# Fitting a minibinder to tRNA-specific adenosine deaminase

The surface covered by this binder lay along the last helix of tRNA-specific adenosine deaminase from Pseudomonadota and over the loops beside it. Like many protein surfaces, it mixed charged, polar and hydrophobic side chains.

Target sequence: MEENSYMRRALELASQGEKEGEVPVGAVVVLNGEIIGEGYNCPISTSDPTAHAEIVAMRDASTKLANYRLTDADLYVTLEPCPMCAGAIVHARIRRVVYGASDPKGGAAGSVFDLLPSDDRFNHKVEVTGGVLADECGHQLSQFFRRRRMEKKT

Starting binder, a helical design of 66 residues: QKRMSQKEATELDDLTRYFLLLKDQGKLSKKEMEEIEEDIEEYRKEFSEDPDLKELYREFMEVKNQ

The two are predicted to dock like this:
Amino acid sequence: MEENSYMRRALELASQGEKEGEVPVGAVVVLNGEIIGEGYNCPISTSDPTAHAEIVAMRDASTKLANYRLTDADLYVTLEPCPMCAGAIVHARIRRVVYGASDPKGGAAGSVFDLLPSDDRFNHKVEVTGGVLADECGHQLSQFFRRRRMEKKT
Amino acid sequence: QKRMSQKEATELDDLTRYFLLLKDQGKLSKKEMEEIEEDIEEYRKEFSEDPDLKELYREFMEVKNQ
């Protein structure tokens, strides 16, 4: 149930991004049972094409540790990582990625690409667990897109 | 030549993700498909000469035809 509580915090962070008009994706970095980094998707509001939830959360954690290597940390994210984030996750030496909903458009942990965990050519292997609160994570995204379409029609 | 704003281009791109999410969840009905296609057709009518529209429309059609 600890996995569920970390993912619920990620869902809360996603809702903060949603208030700013961002696609709601949230992430937390966990080390030794404690959240040490938090982030939500914000590429539009920050004018930064790399500002995905995973990147923002890892930056937050790295600043707090004064170290870009997040060895032994787990990353929880509400949506399956894309290829950009998969590379960053490997580079940060994350031990395990736990994701909520699969991403059928760009997911790099099996949906579209097989970068995590199965690509032995990376110099660090990342464990992957998918489907944690998947229905809630997927519903948050679907509801956001539905609301945006309804707002456009007014 | 009318161009989409960043917001409009993002919203059009999001329709492809929304379509794929509904399909993956088993919730893509004929009604939802028709509504998505109507939304996309509104973009095509307004921005027919926009290169970003042409690219995003092609991407949608590729995933729709799978």

Every structure and binding outcome here was predicted by computer, and none was measured. Each variant was built from and compared with the best design so far, called the reference. All swaps were in the binder, and residues numbered above 66 belong to the target, as do lower ones only where stated.

## p.Asp14Glu + p.Arg17Met

The predicted verdict on p.Asp14Glu + p.Arg17Met was a gain. Like the aspartate before it, Glu14 lay against target Phe145 and formed a salt bridge with Arg148. Arg17 had paired with target Asp103, but also held its positive charge near that of Lys105. Met17 gave up the pairing, stayed against Lys105 and Phe145, and reached Leu79. A neutral, greasy chain plausibly suited these neighbors better, though neither swap was tested alone. This variant became the reference.

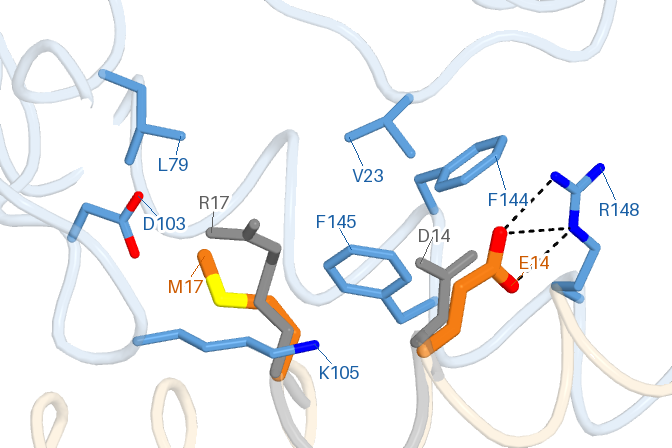
The swaps p.Asp14Glu + p.Arg17Met, with old side chains gray, new ones orange, and target residues including Leu79, Lys105, Phe145 and Arg148 blue. In every panel, a dashed line is a polar contact in that particular model; the description keeps to bonds found in a majority of the models.

## p.Gln25Ser + p.Tyr43Asp

On this prediction, p.Gln25Ser + p.Tyr43Asp weakened binding. Gln25 had hydrogen-bonded to target Ser142 and the Gly138 backbone, while Tyr43, on the binder's second helix, had rested against Lys152. The variant could not be placed reliably. Both replacements were shorter and may have fallen short of those partners.

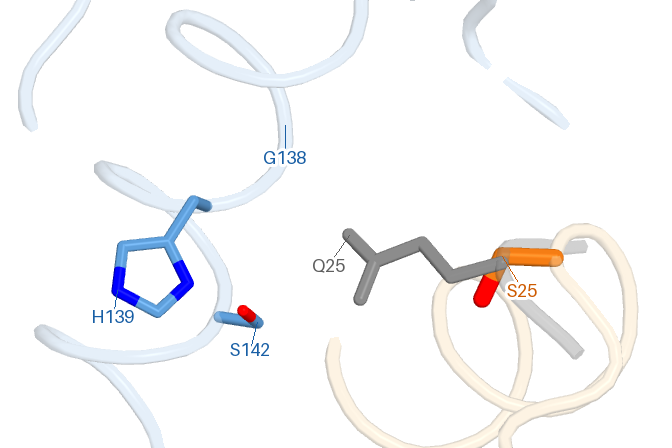
The swap p.Gln25Ser beside target Gly138, His139 and Ser142.

## p.Tyr18Phe + p.Leu20Val

Modelled binding with p.Tyr18Phe + p.Leu20Val worsened sharply. Tyr18 had lain across Ser142, Phe145, Arg146 and Arg149 on the target helix, and Leu20 against Pro104 and Lys105 in the loop. No dependable complex emerged. Phenylalanine lacks tyrosine's hydroxyl, and valine is shorter and less comfortable in a helix than leucine, so either swap could have been responsible.

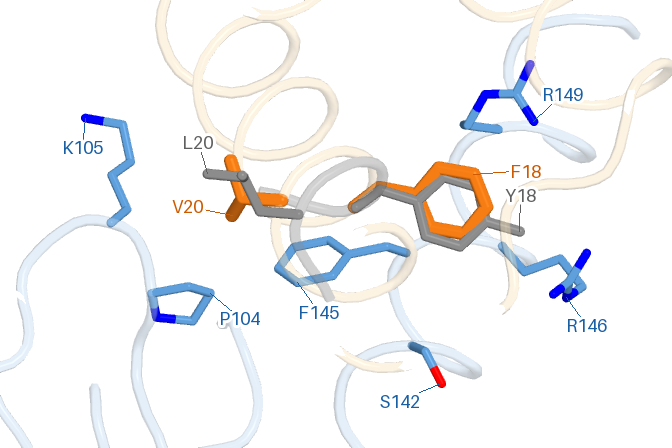
The swaps p.Tyr18Phe + p.Leu20Val with target Pro104, Lys105, Phe145, Arg146 and Arg149.

## p.Glu32Asp

Assessed alone, p.Glu32Asp came out as a predicted loss. Glu32, on the second helix, had only grazed target Arg146 and Arg149, whereas Asp32 formed a salt bridge with Arg146. Elsewhere, however, Glu11 left target Arg148, Leu15 left Arg149, and Gln25 lost its hydrogen bond to Ser142. The shorter acid may have gained its partner at the expense of the wider fit.

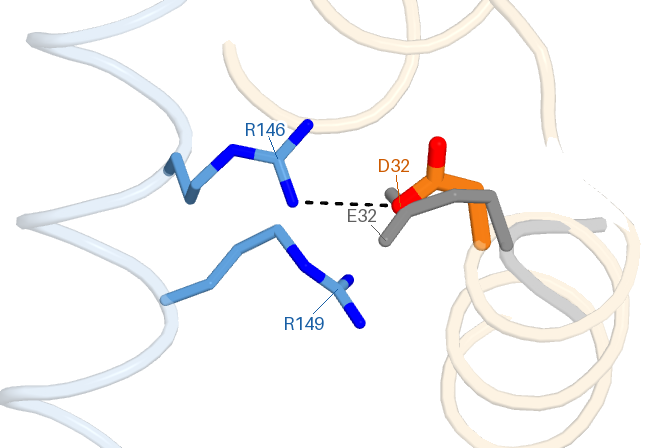
The swap p.Glu32Asp near target Arg146 and Arg149.

## p.Glu11Asp

By the computation, p.Glu11Asp made binding weaker. Glu11 had leaned on target Arg148, and Asp11 instead settled against Lys152 in a salt bridge. Meanwhile Tyr43 lost contact with that lysine, and the hydrogen bond from Gln25 to target Ser142 disappeared. In this setting, those losses apparently outweighed the new charge pair.

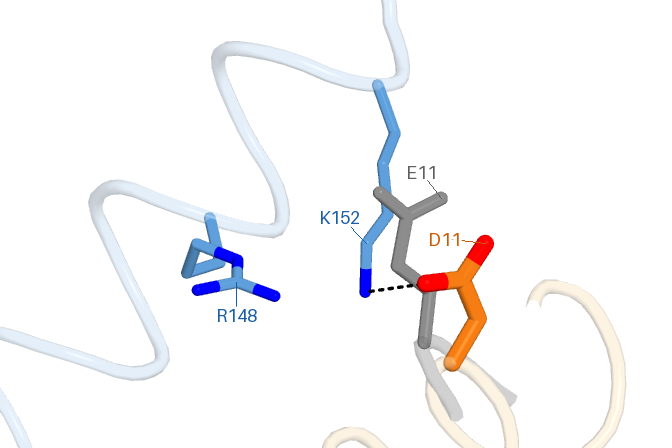
The swap p.Glu11Asp with target Arg148 and Lys152.

## p.Thr10Arg + p.Asp24Gln + p.Gln25Met

Predicted binding with p.Thr10Arg + p.Asp24Gln + p.Gln25Met improved. Asp24 had hardly reached target Ser102, but the longer, neutral Gln24 hydrogen-bonded to its backbone and nestled against both it and Pro104. Met25 traded glutamine's hydrogen bonds for packing over target Gly138. Arg10, like the threonine, only brushed Arg148.

Nearby, Glu11 shifted from target Arg148 to Lys152, Met17 shifted from Lys105 to Pro104, and Tyr43 left Lys152. Glutamine's ability to donate a hydrogen bond offered one explanation, but the credit could not be divided. All three swaps entered the reference.

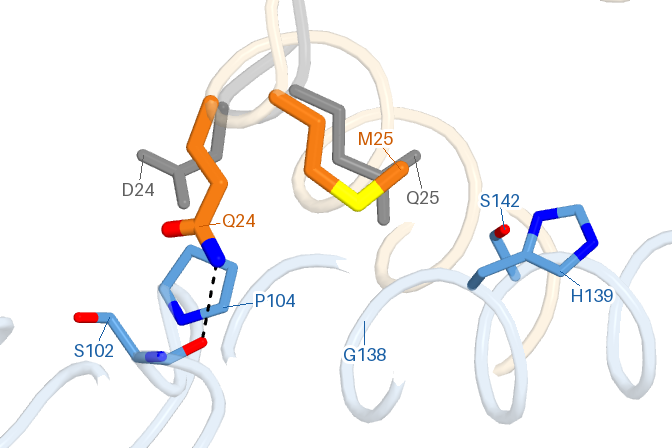
The swaps p.Asp24Gln + p.Gln25Met with target Ser102, Pro104, Gly138 and Ser142.

## p.Glu32Asp on the updated reference

Here the computed verdict on p.Glu32Asp was a large loss. Glu32 already had a salt bridge with target Arg146, and Asp32 kept it, while Arg10 gained a hydrogen bond to the backbone of target Gly21. These contacts did not explain the drop, but shortening this acid had now been unfavorable in two backgrounds.

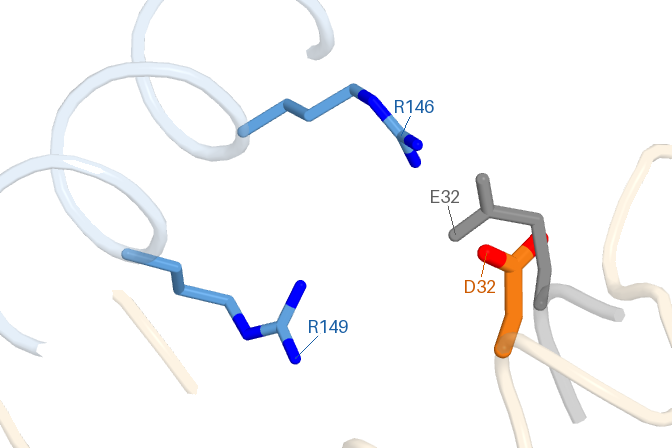
The swap p.Glu32Asp beside target Arg146 and Arg149.

## p.Met25Thr

On this prediction, p.Met25Thr weakened binding. Met25 had covered target Gly138, whereas Thr25 found no lasting partner. Glu11 also left target Lys152, and Gln24 lost its packing against Ser102. New contacts from Arg10 to target Ile44, Met17 to Lys105 and Glu32 to Arg149 did not compensate. Glycine leaves a hollow on a helix surface, and threonine was probably too short to reach into it.

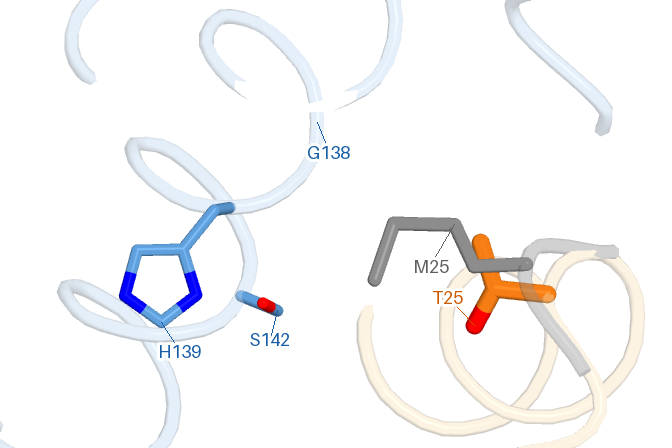
The swap p.Met25Thr with target Gly138, His139 and Ser142.

## p.Asp13Gln + p.Leu21Tyr

Expected binding with p.Asp13Gln + p.Leu21Tyr fell steeply. Asp13 had formed a salt bridge with target Lys105, and Leu21 had sat among the hydrophobic Pro104, Leu141 and Phe145. The variant's position was too uncertain to read. Glutamine removed the pairing charge, and tyrosine may have been too bulky and polar for leucine's place.

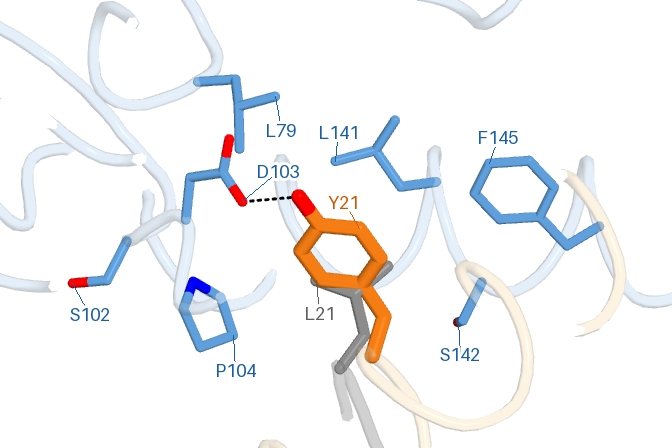
The swap p.Leu21Tyr among target Leu79, Pro104, Leu141 and Phe145.

## p.Leu21Ile + p.Gln24Trp + p.Glu35Ile

The call on p.Leu21Ile + p.Gln24Trp + p.Glu35Ile was a heavy predicted loss, with no trustworthy bound structure. Isoleucine branches nearer the backbone than leucine and may have fitted the hydrophobic patch poorly. Tryptophan replaced the amide bonded to target Ser102 with a large ring, and Ile35 removed an acid at the fringe of target Arg149, Met150 and Lys153. Any of these could have mattered.

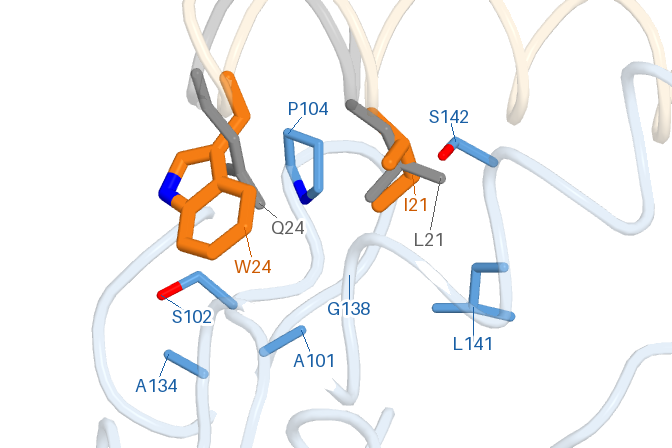
The swaps p.Leu21Ile + p.Gln24Trp with target Ser102, Pro104, Gly138 and Leu141.

## p.Glu14Pro + p.Leu15Lys + p.Glu35Pro

As modelled, p.Glu14Pro + p.Leu15Lys + p.Glu35Pro made binding far weaker. Glu14 had engaged target Phe145 and Arg148, while Leu15 and Glu35 had both skimmed Arg149. The variant found no convincing placement. Proline cannot donate the backbone hydrogen bond a helix relies on, so the first two helices may have been distorted, and Lys15 added positive charge near an arginine.

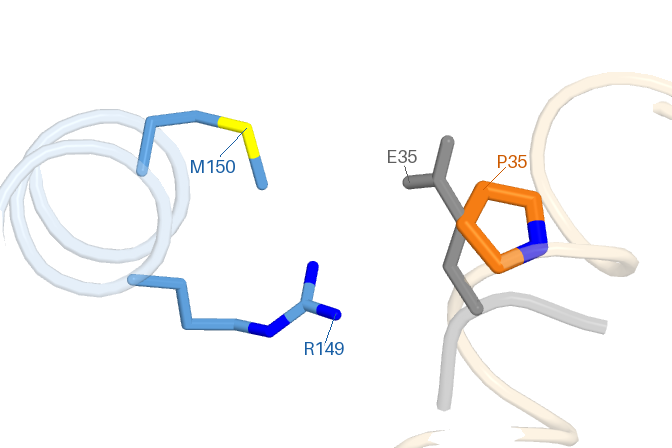
The swap p.Glu35Pro, laid onto the earlier design's pose, near target Arg149 and Met150.

## p.Asp52Asn

Computed binding with p.Asp52Asn improved. Position 52 sat on the binder's third helix and had no persistent contact with the target before or after. Met17 regained its packing against target Lys105, but the contacts did not show how the swap produced its benefit. Asn52 was carried into the reference.

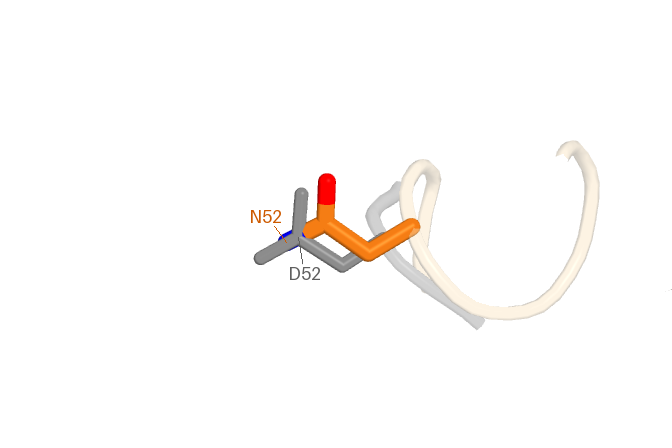
The swap p.Asp52Asn, with no target residue near enough to draw.

## p.Lys7Glu + p.Glu14Asp + p.Gln24Ala

The predicted verdict on p.Lys7Glu + p.Glu14Asp + p.Gln24Ala was a large loss. Glu7 made a new salt bridge with target Lys152, and Asp14 kept Phe145 and Arg148, but Ala24 gave up glutamine's hold on Ser102 and Pro104. Met17 also left target Pro104, Tyr18 left Phe145, and Glu32 lost its bridge to Arg146. An extra charge pair at the edge seemingly could not offset a looser center.

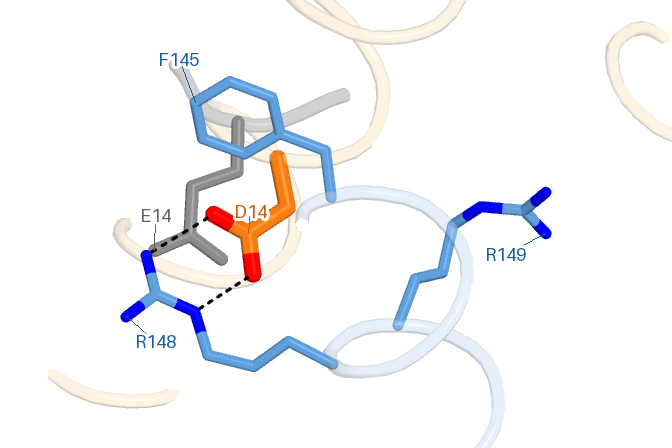
The swap p.Glu14Asp with target Phe145, Arg148 and Arg149.

## p.Leu20Pro + p.Glu32Thr + p.Glu35Ile

On this prediction, p.Leu20Pro + p.Glu32Thr + p.Glu35Ile left binding much weaker. In the reference, Leu20 touched target Pro104, and both glutamates formed salt bridges with Arg146. The new complex was too uncertain to interpret, but a proline within the first helix and the removal of both acids were plausible causes.

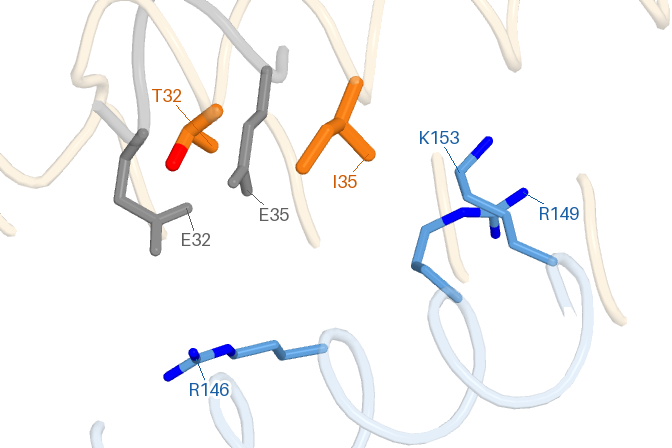
The swaps p.Glu32Thr + p.Glu35Ile near target Arg146, Arg149 and Lys153.

## p.Glu14Asp + p.Met17Asn + p.Gln24His

Modelled binding with p.Glu14Asp + p.Met17Asn + p.Gln24His worsened greatly, and no reliable arrangement emerged. Met17 had lain against target Pro104, Lys105 and Phe145, a place probably ill suited to a short, polar asparagine. The other swaps shortened the acid facing Arg148 and replaced the amide bonded to Ser102, so the cause could not be isolated.

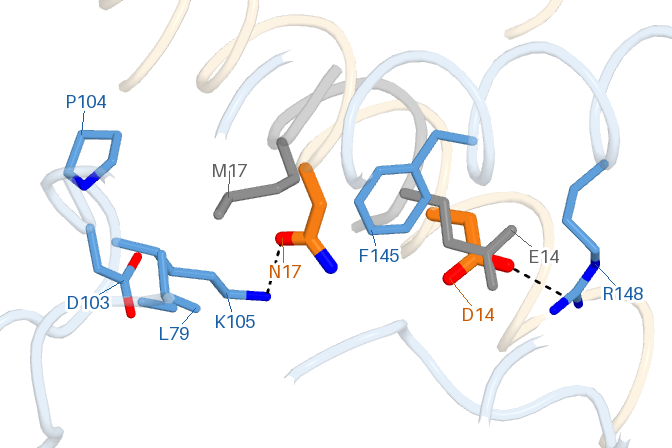
The swaps p.Glu14Asp + p.Met17Asn with target Pro104, Lys105, Phe145 and Arg148.

## p.Lys2Arg + p.Glu11Asp + p.Glu59Asp

Together, p.Lys2Arg + p.Glu11Asp + p.Glu59Asp registered a predicted gain. Position 2, in a loop, and position 59, on the third helix, had no stable target contact in either form. Asp11 kept glutamate's packing against target Lys152 and added a salt bridge, and Glu14 also paired with that lysine.

Earlier, p.Glu11Asp alone had fared worse, but the Gln25 and Tyr43 contacts lost then had since dropped out of the reference. Either the changed background or the companion swaps could have explained the reversal. All three were carried forward.

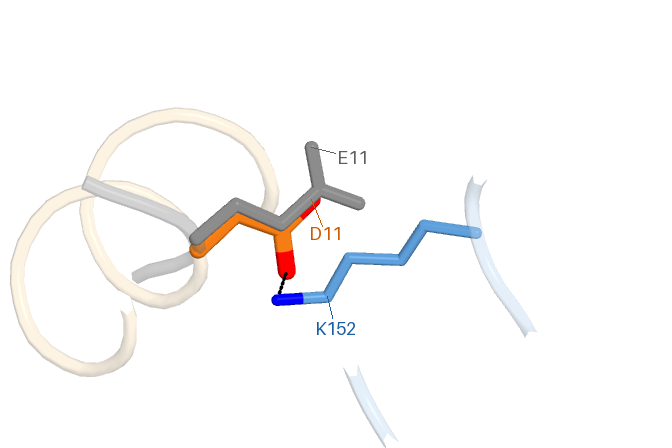
The swap p.Glu11Asp beside target Lys152.

## p.Tyr18Ser + p.Gln24Tyr + p.Asp39Glu

By the computation, p.Tyr18Ser + p.Gln24Tyr + p.Asp39Glu made binding far weaker. Ser18 touched target Phe145 and hydrogen-bonded to Arg149, but lacked tyrosine's broad coverage and its bond to Arg146. Tyr24 kept target Pro104 while losing Ser102, and Glu39 kept the salt bridge to Lys153 while losing the one to Arg149. Although Leu22 gained contact with target Ser142, the thinner contacts at all three positions likely counted for more.

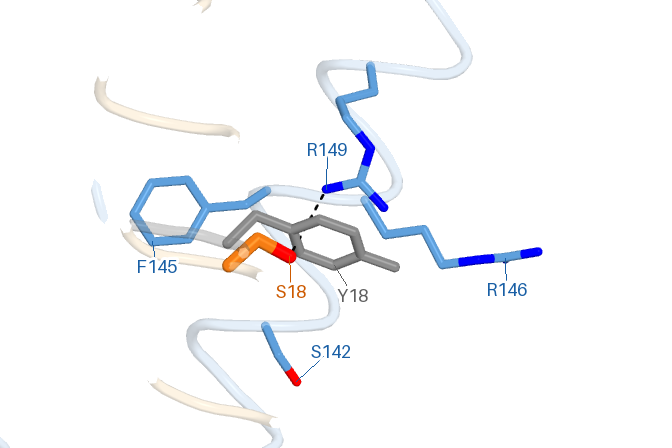
The swap p.Tyr18Ser with target Ser142, Phe145, Arg146 and Arg149.

## The final design

The best design carried p.Lys2Arg + p.Thr10Arg + p.Glu11Asp + p.Asp14Glu + p.Arg17Met + p.Asp24Gln + p.Gln25Met + p.Asp52Asn + p.Glu59Asp. Its predicted binding was far better than that of the starting design, and its interface was modelled with confidence.

Final sequence: QRRMSQKEARDLDELTMYFLLLKQMGKLSKKEMEEIEEDIEEYRKEFSEDPNLKELYRDFMEVKNQ

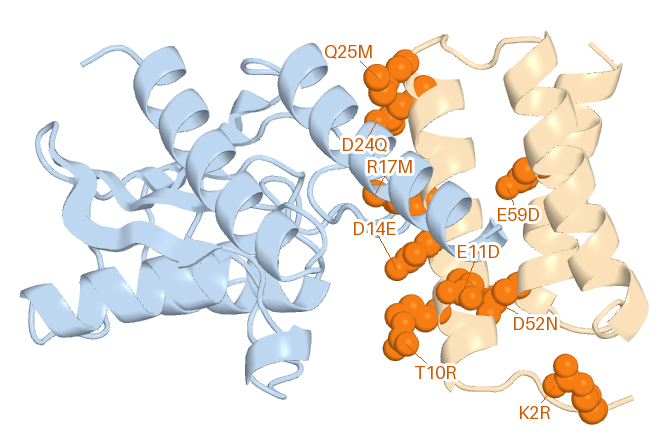
The whole final complex, with the target pale blue, the binder pale orange, and side chains that differ from the start as orange spheres.

## What this target wants from a binder

The predictions favored a first helix that laid hydrophobic side chains around target Phe145. Met17 reached Leu79 and the Pro104 loop, Leu20 covered Pro104, and Leu21 met Leu141 and Phe145. Tyr18 spread its ring along the target helix and hydrogen-bonded to Arg146. Farther along, the preferred designs had glutamine at 24 to bond with the target's Ser102 backbone, and methionine rather than threonine at 25 to cover Gly138.

Around that center, the predictions favored acids facing the target's basic residues: Asp11 with Lys152, Asp13 with Lys105, Glu14 with Arg148 and Lys152, Glu32 with Arg146, and Asp39 with Arg149 and Lys153. Charge alone was not enough, since glutamate beat aspartate at 32 in both comparisons, while the result at 11 depended on the accompanying sequence.

The disfavored variants put prolines in helices, small polar residues at 17 or 18, differently shaped residues at 20 or 21, or alanine or aromatic rings at 24. Those swaps all came in combinations, so each was only a suspect. More than once, a new salt bridge accompanied weaker predicted binding when contacts elsewhere gave way, so the predictions favored adding charge pairs while keeping the surrounding fit intact.